The target is a nuclease domain-containing protein from Gammaproteobacteria: MMTARSKKITDSANGQDCTLRLPGICNHDPQTVVFAHIGRRRGIGIKCADYFGVYACDACHSEIDRRTRIMDTEHLEAEKLRALEETQERLFEAGLIQIG

The starting design is a 78-residue minibinder: NQRRKFVREMFKDFLEEFKEDLKNGDKAGIIWASRVIFFALRAEKTKSPERLEEIERQMKEAIKNDDLEGLLKIIEEQ

The two are predicted to dock like this:
């Protein structure tokens, strides 16, 4: 089993547009965007690869960490998976995901 | 190709998470893992839209019926 881990992936978020773009929450400020990991292993720190994340502005980041709770959980989980797909396409296009 | 390798590793990782959550009785974790697993199946791009639609329907029905072992069997066939 191979898990991709890369500082290049984490740093790739600098200056990028937020892929979450949560309606009514996103501030659309690329200066605050970080690579936010979205794995859900409940405190057992496993196997969520460094590539399993999204580009998140600080407002969207607070929402997915539930520091703010504006969006209901079911809707938020769907947005997280959409953003994951979009972010992974950007990482693949940049050559930042490699397995093997 | 690299995309298929990546999504197959995602599938395997989240199948393991599913099985652990099933052992622990964590239904919310099971449902989330199943959603990521379905995303991985779609992202692999080896199945027709019709086949993916049928798989999704079967998974949703198993969840609705609280048939978590049936859900596992559906996933393991993929």
């Amino acid at each position: 089993m191979m898990t991709a881990r890369s500082k290049k992936i984490t740093d790739s978020a600098n200056g990028q547009d937020c892929t979450l773009r949560l309606p009514g929450i996103c501030n659309h400020d690329p200066q605050t965007v970080v690579f936010a990991h979205i794995g859900r292993r409940r405190g057992i720190g496993i196997k969520c690869a460094d590539y399993f994340g999204v580009y998140a502005c600080d407002a969207c980041h607070s929402e997915i960490d539930r520091r703010t709770r504006i969006m209901d959980t079911e809707h938020l989980e769907a947005e997280k998976l959409r953003a994951l797909e979009e972010t992974q396409e950007r990482l693949f296009e940049a050559g930042l995901i490699q397995i093997g | 190709n690299q995309r298929r390798k990546f999504v197959r590793e995602m599938f395997k990782d989240f199948l393991e998470e599913f099985k652990e959550d099933l052992k622990n009785g964590d239904k919310a974790g099971i449902i989330w893992a199943s959603r990521v697993i379905f995303f991985a199946l779609r992202a692999e791009k080896t199945k027709s839209p019709e086949r993916l639609e049928e798989i999704e329907r079967q998974m949703k029905e198993a969840i609705k019926n609280d048939d978590l072992e049936g859900l596992l069997k559906i996933i393991e066939e993929q």

The site has a hydrophobic core, including target Tyr51, Phe52, Leu81, Phe92, Ile97 and Ile99, with a basic loop carrying Arg40 and Arg41 and a helix carrying Glu77, Glu85, Gln88 and Glu89. The binder meets it mainly with its first two helices. All structures here are models, and every effect on binding is a computed estimate that no experiment has tested. Each step makes one mutation in the template, the best design so far, and is judged against it.

We begin with Arg35→Glu in the binder's second helix, and the predicted effect is negative. The arginine lies against target Leu81, whereas the glutamate variant cannot be placed reliably on the target. With target Glu74 and Glu77 nearby, charge repulsion is a plausible cause.

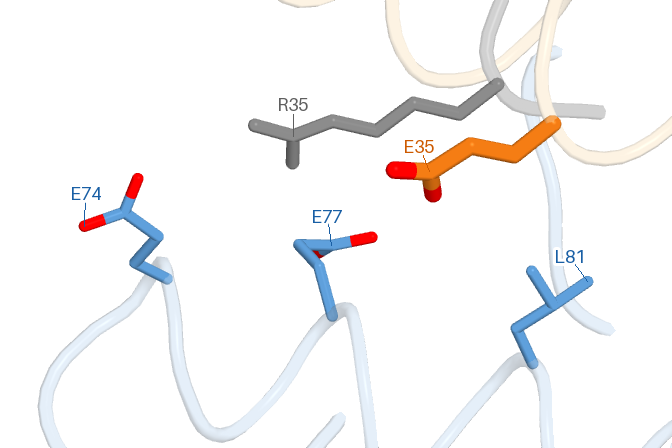
Binder Arg35→Glu beside target Glu74, Glu77 and Leu81, with the old side chain in gray, the new one in orange and target residues in blue. These views use one predicted model apiece and draw its polar contacts as dashes; the text goes by what most predictions agree on, which may be fewer bonds.

Glu9→Asp, in the first helix, also has a negative predicted effect. The glutamate only grazes target Met2 and Ile99, yet shortening it leaves the binding mode uncertain. Such light contacts do not explain the result.

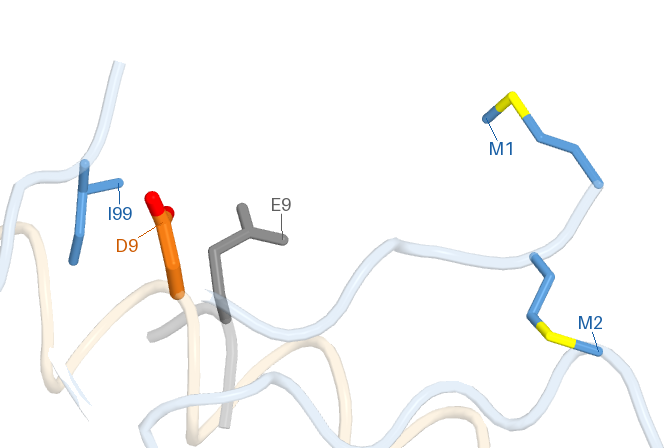
Binder Glu9→Asp with target Met1, Met2 and Ile99.

For Phe18→Asp, farther along that helix, the prediction is negative. Phe18 has no persistent contact with the target, but the variant has no well-defined position on it. Replacing a hydrophobic ring with a charge may disturb the binder's own packing.

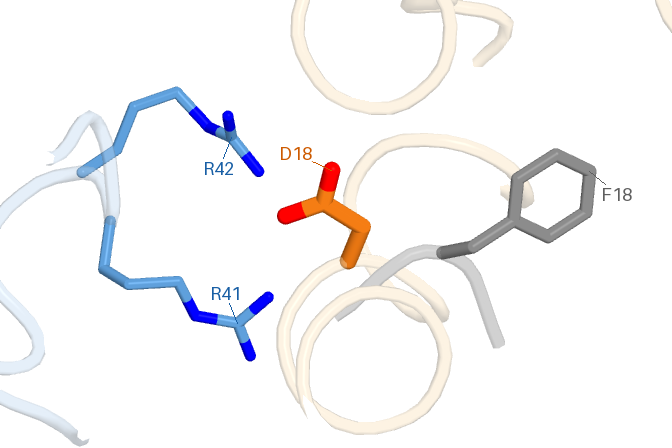
Binder Phe18→Asp, superimposed on the template's pose, near target Arg41 and Arg42.

Met10→Ile in the first helix is predicted to be neutral, so the template keeps methionine. Met10 brushes target Phe52 and Gln88, while the branched isoleucine settles against Cys48 and Phe52. Binder Trp32 meanwhile loses its contact with target Phe52, so the gain and loss may cancel.

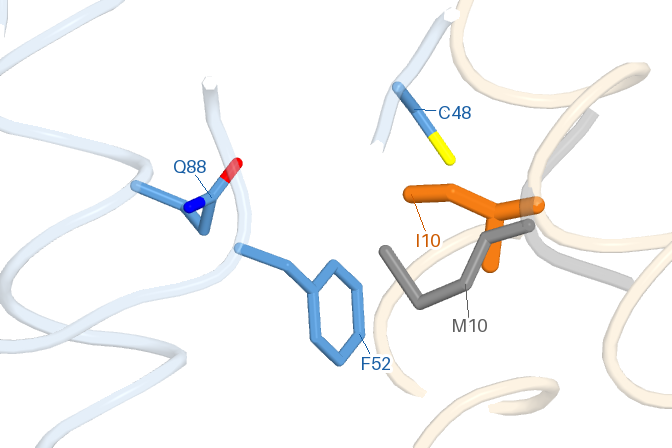
Binder Met10→Ile with target Cys48, Phe52 and Gln88.

The next step, Glu17→Asp, comes out negative in the prediction. From the first helix, the glutamate rests against target Arg41; with aspartate, no dependable complex emerges. The charge is unchanged, so the cause may be shorter reach or aspartate's poorer fit in a helix.

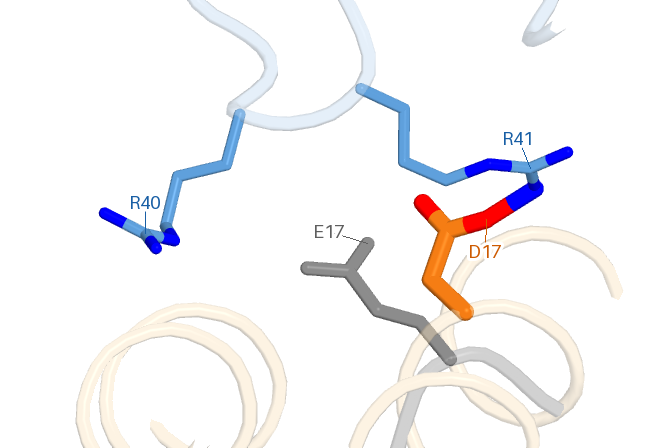
Binder Glu17→Asp beside target Arg40 and Arg41.

Trimming the second helix with Val36→Ala has essentially no predicted effect, and valine stays. Either side chain contacts target Phe52. In the variant, binder Asp13 gains a hydrogen bond to the backbone of target Cys48 and binder Trp32 reaches target Gly39, which may offset the lost bulk.

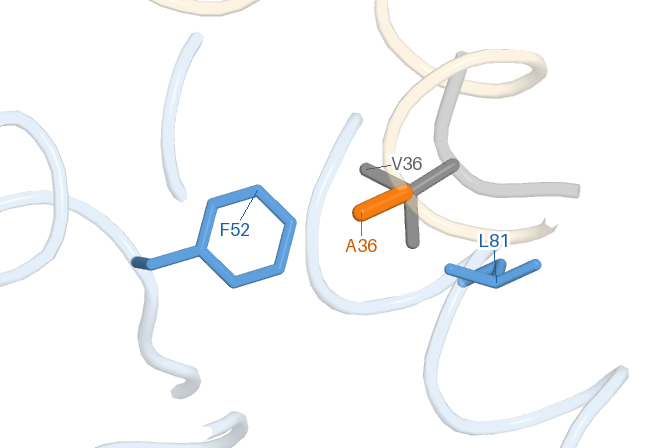
Binder Val36→Ala with target Phe52 and Leu81.

With Phe6→Met, the predicted effect is negative. This first-helix ring sits among target Tyr51, Gln88, Phe92, Ile97 and Ile99, and the methionine variant finds no convincing orientation. A flexible chain, although hydrophobic, probably fills this partly aromatic pocket less well than a flat ring.

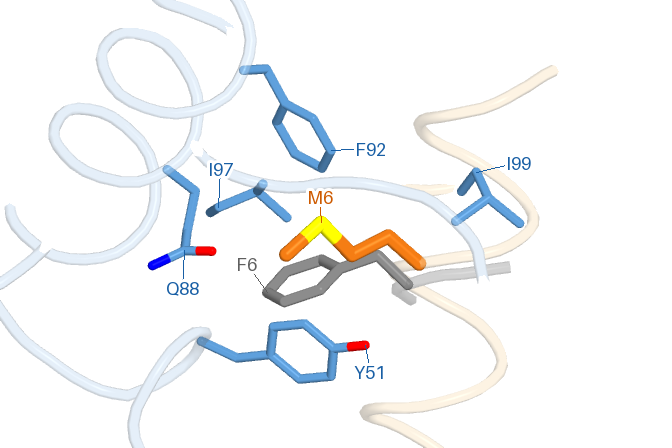
Binder Phe6→Met among target Tyr51, Gln88, Phe92, Ile97 and Ile99.

Trp32→Arg in the second helix gives a negative prediction. The indole spans target Arg40, Phe52 and Glu77, and without it the binder's placement becomes doubtful. Arginine could in principle pair with Glu77, but it likely sacrifices broad packing while bringing a like charge toward Arg40.

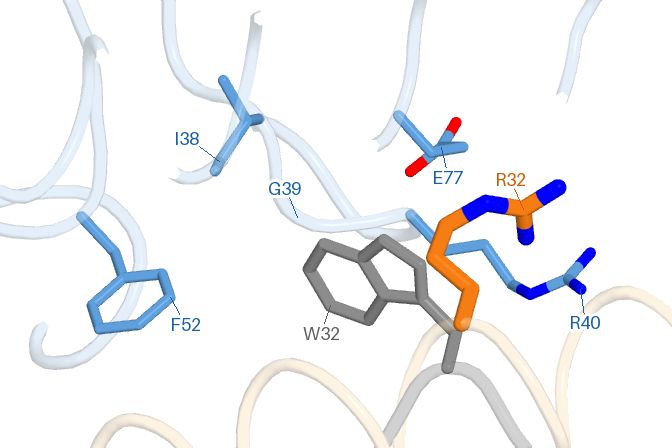
Binder Trp32→Arg with target Ile38, Gly39, Arg40, Phe52 and Glu77.

Near the binder's N-terminus, Arg3→Ala is computed to have a negative effect. Arg3 forms a salt bridge with target Glu89 and leans on Phe92. A methyl group offers neither the charge nor the reach, which may be why the modeled complex is no longer well defined.

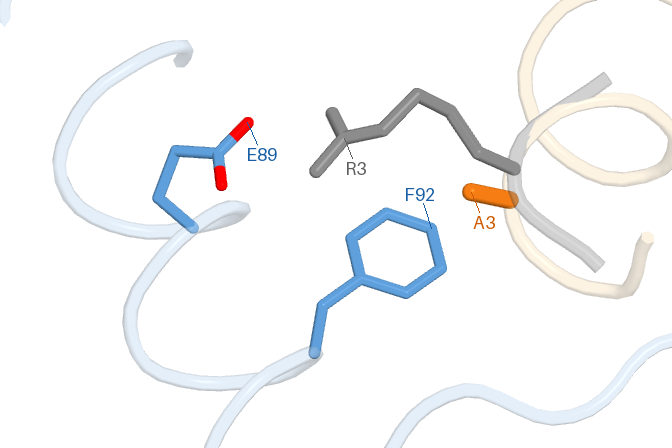
Binder Arg3→Ala, overlaid on the template's pose, with target Glu89 and Phe92.

The predicted effect of Val36→Phe is negative. Valine fits against target Phe52, but the larger residue yields no trustworthy arrangement of the two proteins. Since alanine is tolerated, the likely limit here is space.

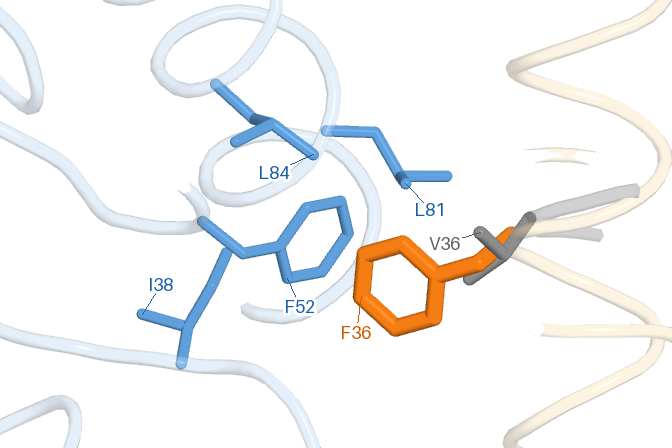
Binder Val36→Phe among target Ile38, Phe52, Leu81 and Leu84.

Phe18→Tyr adds a hydroxyl group, and its predicted effect is negative. There is no stable target contact to lose, so the interface does not explain why the docking becomes uncertain. Taken with the aspartate result, it suggests that this position prefers a fully nonpolar side chain.

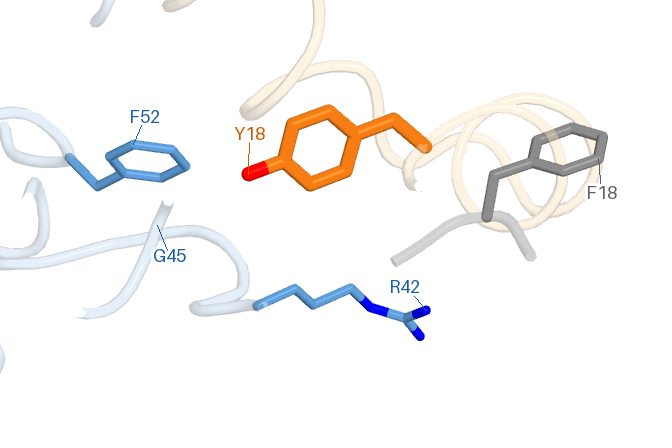
Binder Phe18→Tyr near target Arg42, Gly45 and Phe52.

Glu17→Tyr is likewise negative in the calculation. It replaces the acid beside target Arg41 with a neutral ring, and the binder cannot be positioned with confidence. As aspartate also fares worse, glutamate's combination of charge and length may be what suits this basic loop.

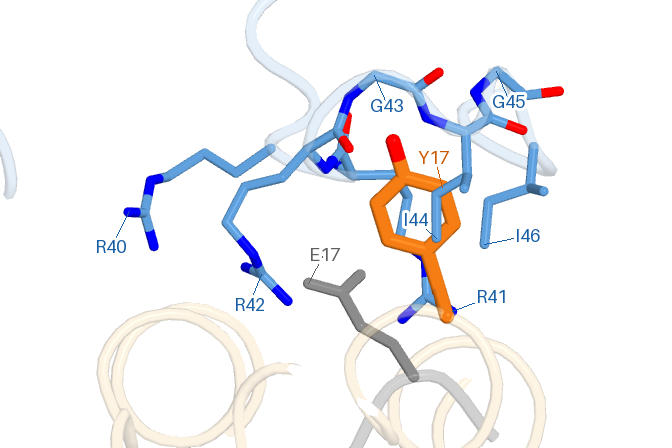
Binder Glu17→Tyr, superimposed on the template's pose, beside the target stretch from Arg40 to Ile46.

Val7→Tyr in the first helix has a large positive predicted effect, and this variant becomes the template. Valine makes no lasting contact with the target, whereas tyrosine lies against target Phe92 and hydrogen-bonds to Gln88. A long aromatic side chain with a polar tip seems well matched to these neighbors. Binder Asp13 also gains a hydrogen bond to the backbone of target Cys48.

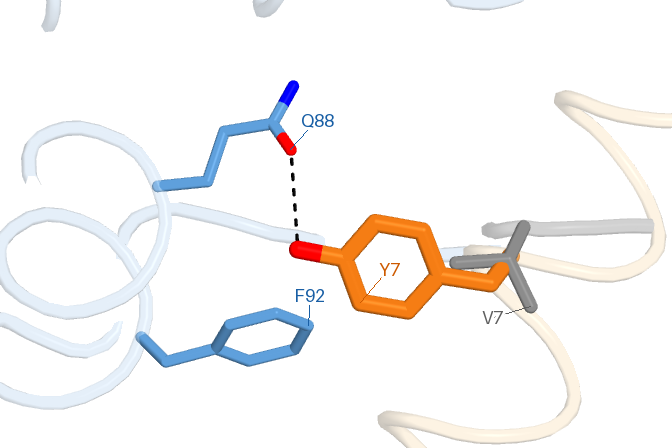
Binder Val7→Tyr with target Gln88 and Phe92.

On the Tyr7 template, Phe6→Gly is predicted to be strongly negative. The ring here contacts target Cys48 as well as Tyr51, Gln88, Phe92, Ile97 and Ile99, and removing it leaves no reliable binding mode. Glycine presumably empties the pocket and may also loosen the helix.

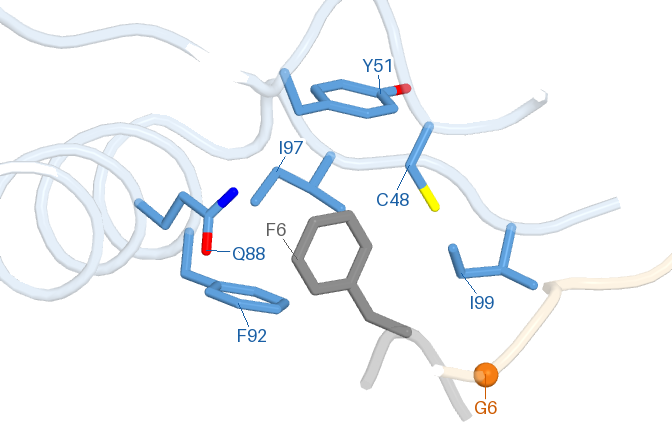
Binder Phe6→Gly, overlaid on the template's pose, among target Cys48, Tyr51, Gln88, Phe92, Ile97 and Ile99.

Arg35→Glu returns in this background, and the predicted effect is again negative. In the template the arginine forms a salt bridge with target Glu74, while glutamate merely skims Leu81. Binder Trp32 picks up target Gly39, but that is not enough to compensate. Both tests suggest that this acidic patch disfavors another acid.

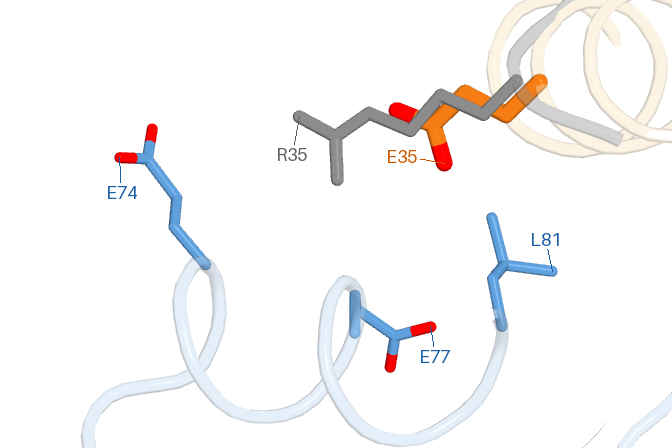
Binder Arg35→Glu in the Tyr7 template, with target Glu74, Glu77 and Leu81.

For Asp13→Pro in the first helix, the computed effect is negative. The aspartate nestles against target Ile46 and Lys47 and hydrogen-bonds to the backbone of Lys47 and Cys48. Proline keeps only a glancing contact with target Lys47, which also loses its salt bridge to binder Glu9. The missing polar bonds probably account for this, perhaps along with strain in the helix.

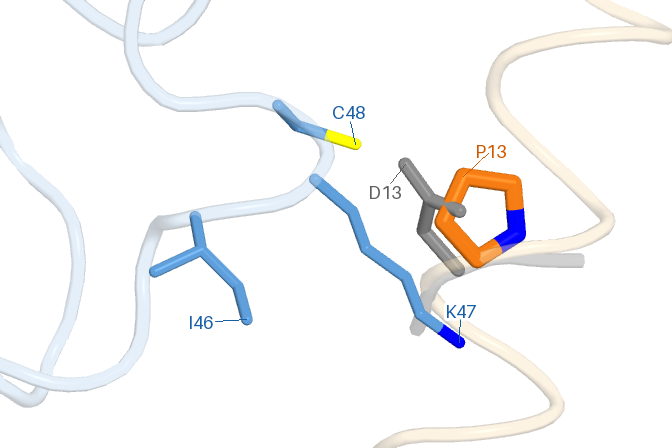
Binder Asp13→Pro beside target Ile46, Lys47 and Cys48.

Repeating Val36→Phe with Tyr7 present gives a negative predicted effect. The ring keeps valine's contact with target Phe52 and adds Leu81 and Leu84, but binder Trp32 loses target Phe52 and touches Gly39 instead. The extra bulk appears to crowd the tryptophan, so new contacts at one position can come at a neighbor's expense.

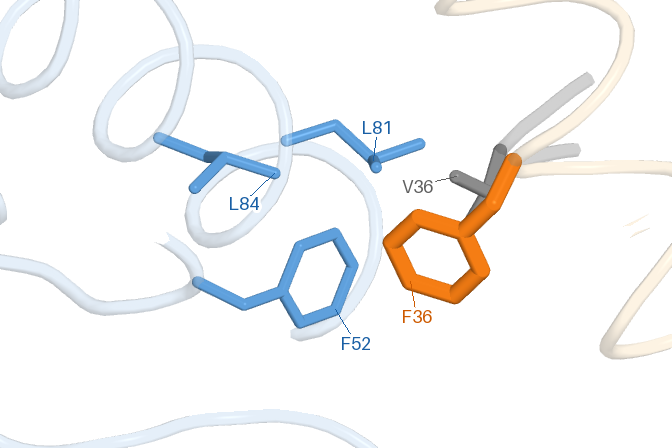
Binder Val36→Phe in the Tyr7 template, with target Phe52, Leu81 and Leu84.

Ala43→Gln in the second helix is strongly positive in the prediction and joins Tyr7 in the template. Alanine hardly reaches target Glu85, whereas glutamine packs against it, and binder Glu17 regains its contact with target Arg41. A longer, uncharged polar side chain plausibly suits this acidic surface, though these modest changes only partly explain so large an effect.

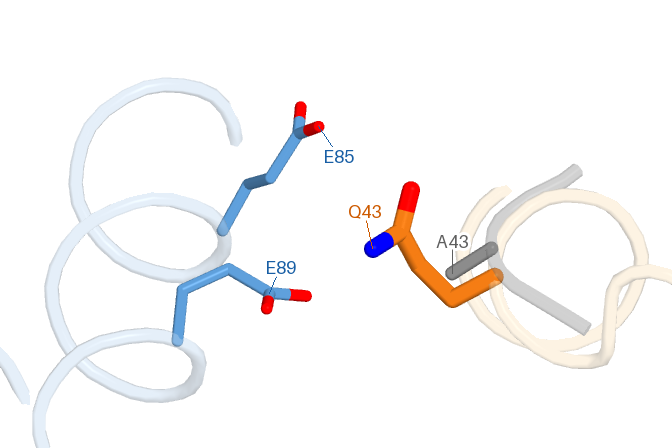
Binder Ala43→Gln with target Glu85 and Glu89.

The best design overall carries Val7→Tyr and Ala43→Gln, and is predicted to be far better than the start: NQRRKFYREMFKDFLEEFKEDLKNGDKAGIIWASRVIFFALRQEKTKSPERLEEIERQMKEAIKNDDLEGLLKIIEEQ

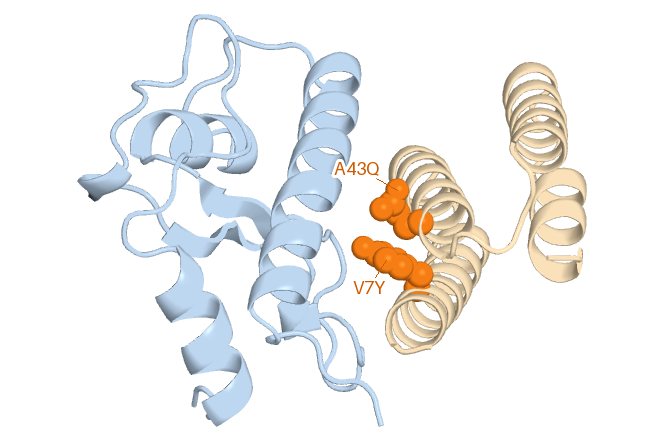
The whole final complex, with the target in pale blue, the binder in pale orange and the side chains that differ from the start as orange spheres.

On the binder's first helix, the predictions favor phenylalanine at position 6, in the pocket around target Tyr51 and Phe92, and tyrosine at 7, reaching target Gln88 and Phe92. Charged residues flank this pair: binder Arg3 pairs with target Glu89, binder Asp13 bonds to the backbone of target Lys47 and Cys48, and binder Glu17 meets target Arg41. Position 10 accepts methionine or isoleucine beside target Phe52.

On the second helix, they favor tryptophan at 32 and a small hydrophobic residue at 36, both against target Phe52, with arginine at 35 facing target Glu74 and Glu77, and glutamine at 43 against target Glu85. Binder Phe14 and Phe39 add packing in the model, though neither is varied. The changes to avoid, by these predictions, are removing the rings at 6 or 32, trimming Arg3 to alanine, and placing an acid at 35, proline at 13, a bulky ring at 36, or aspartate or tyrosine at 17 or 18.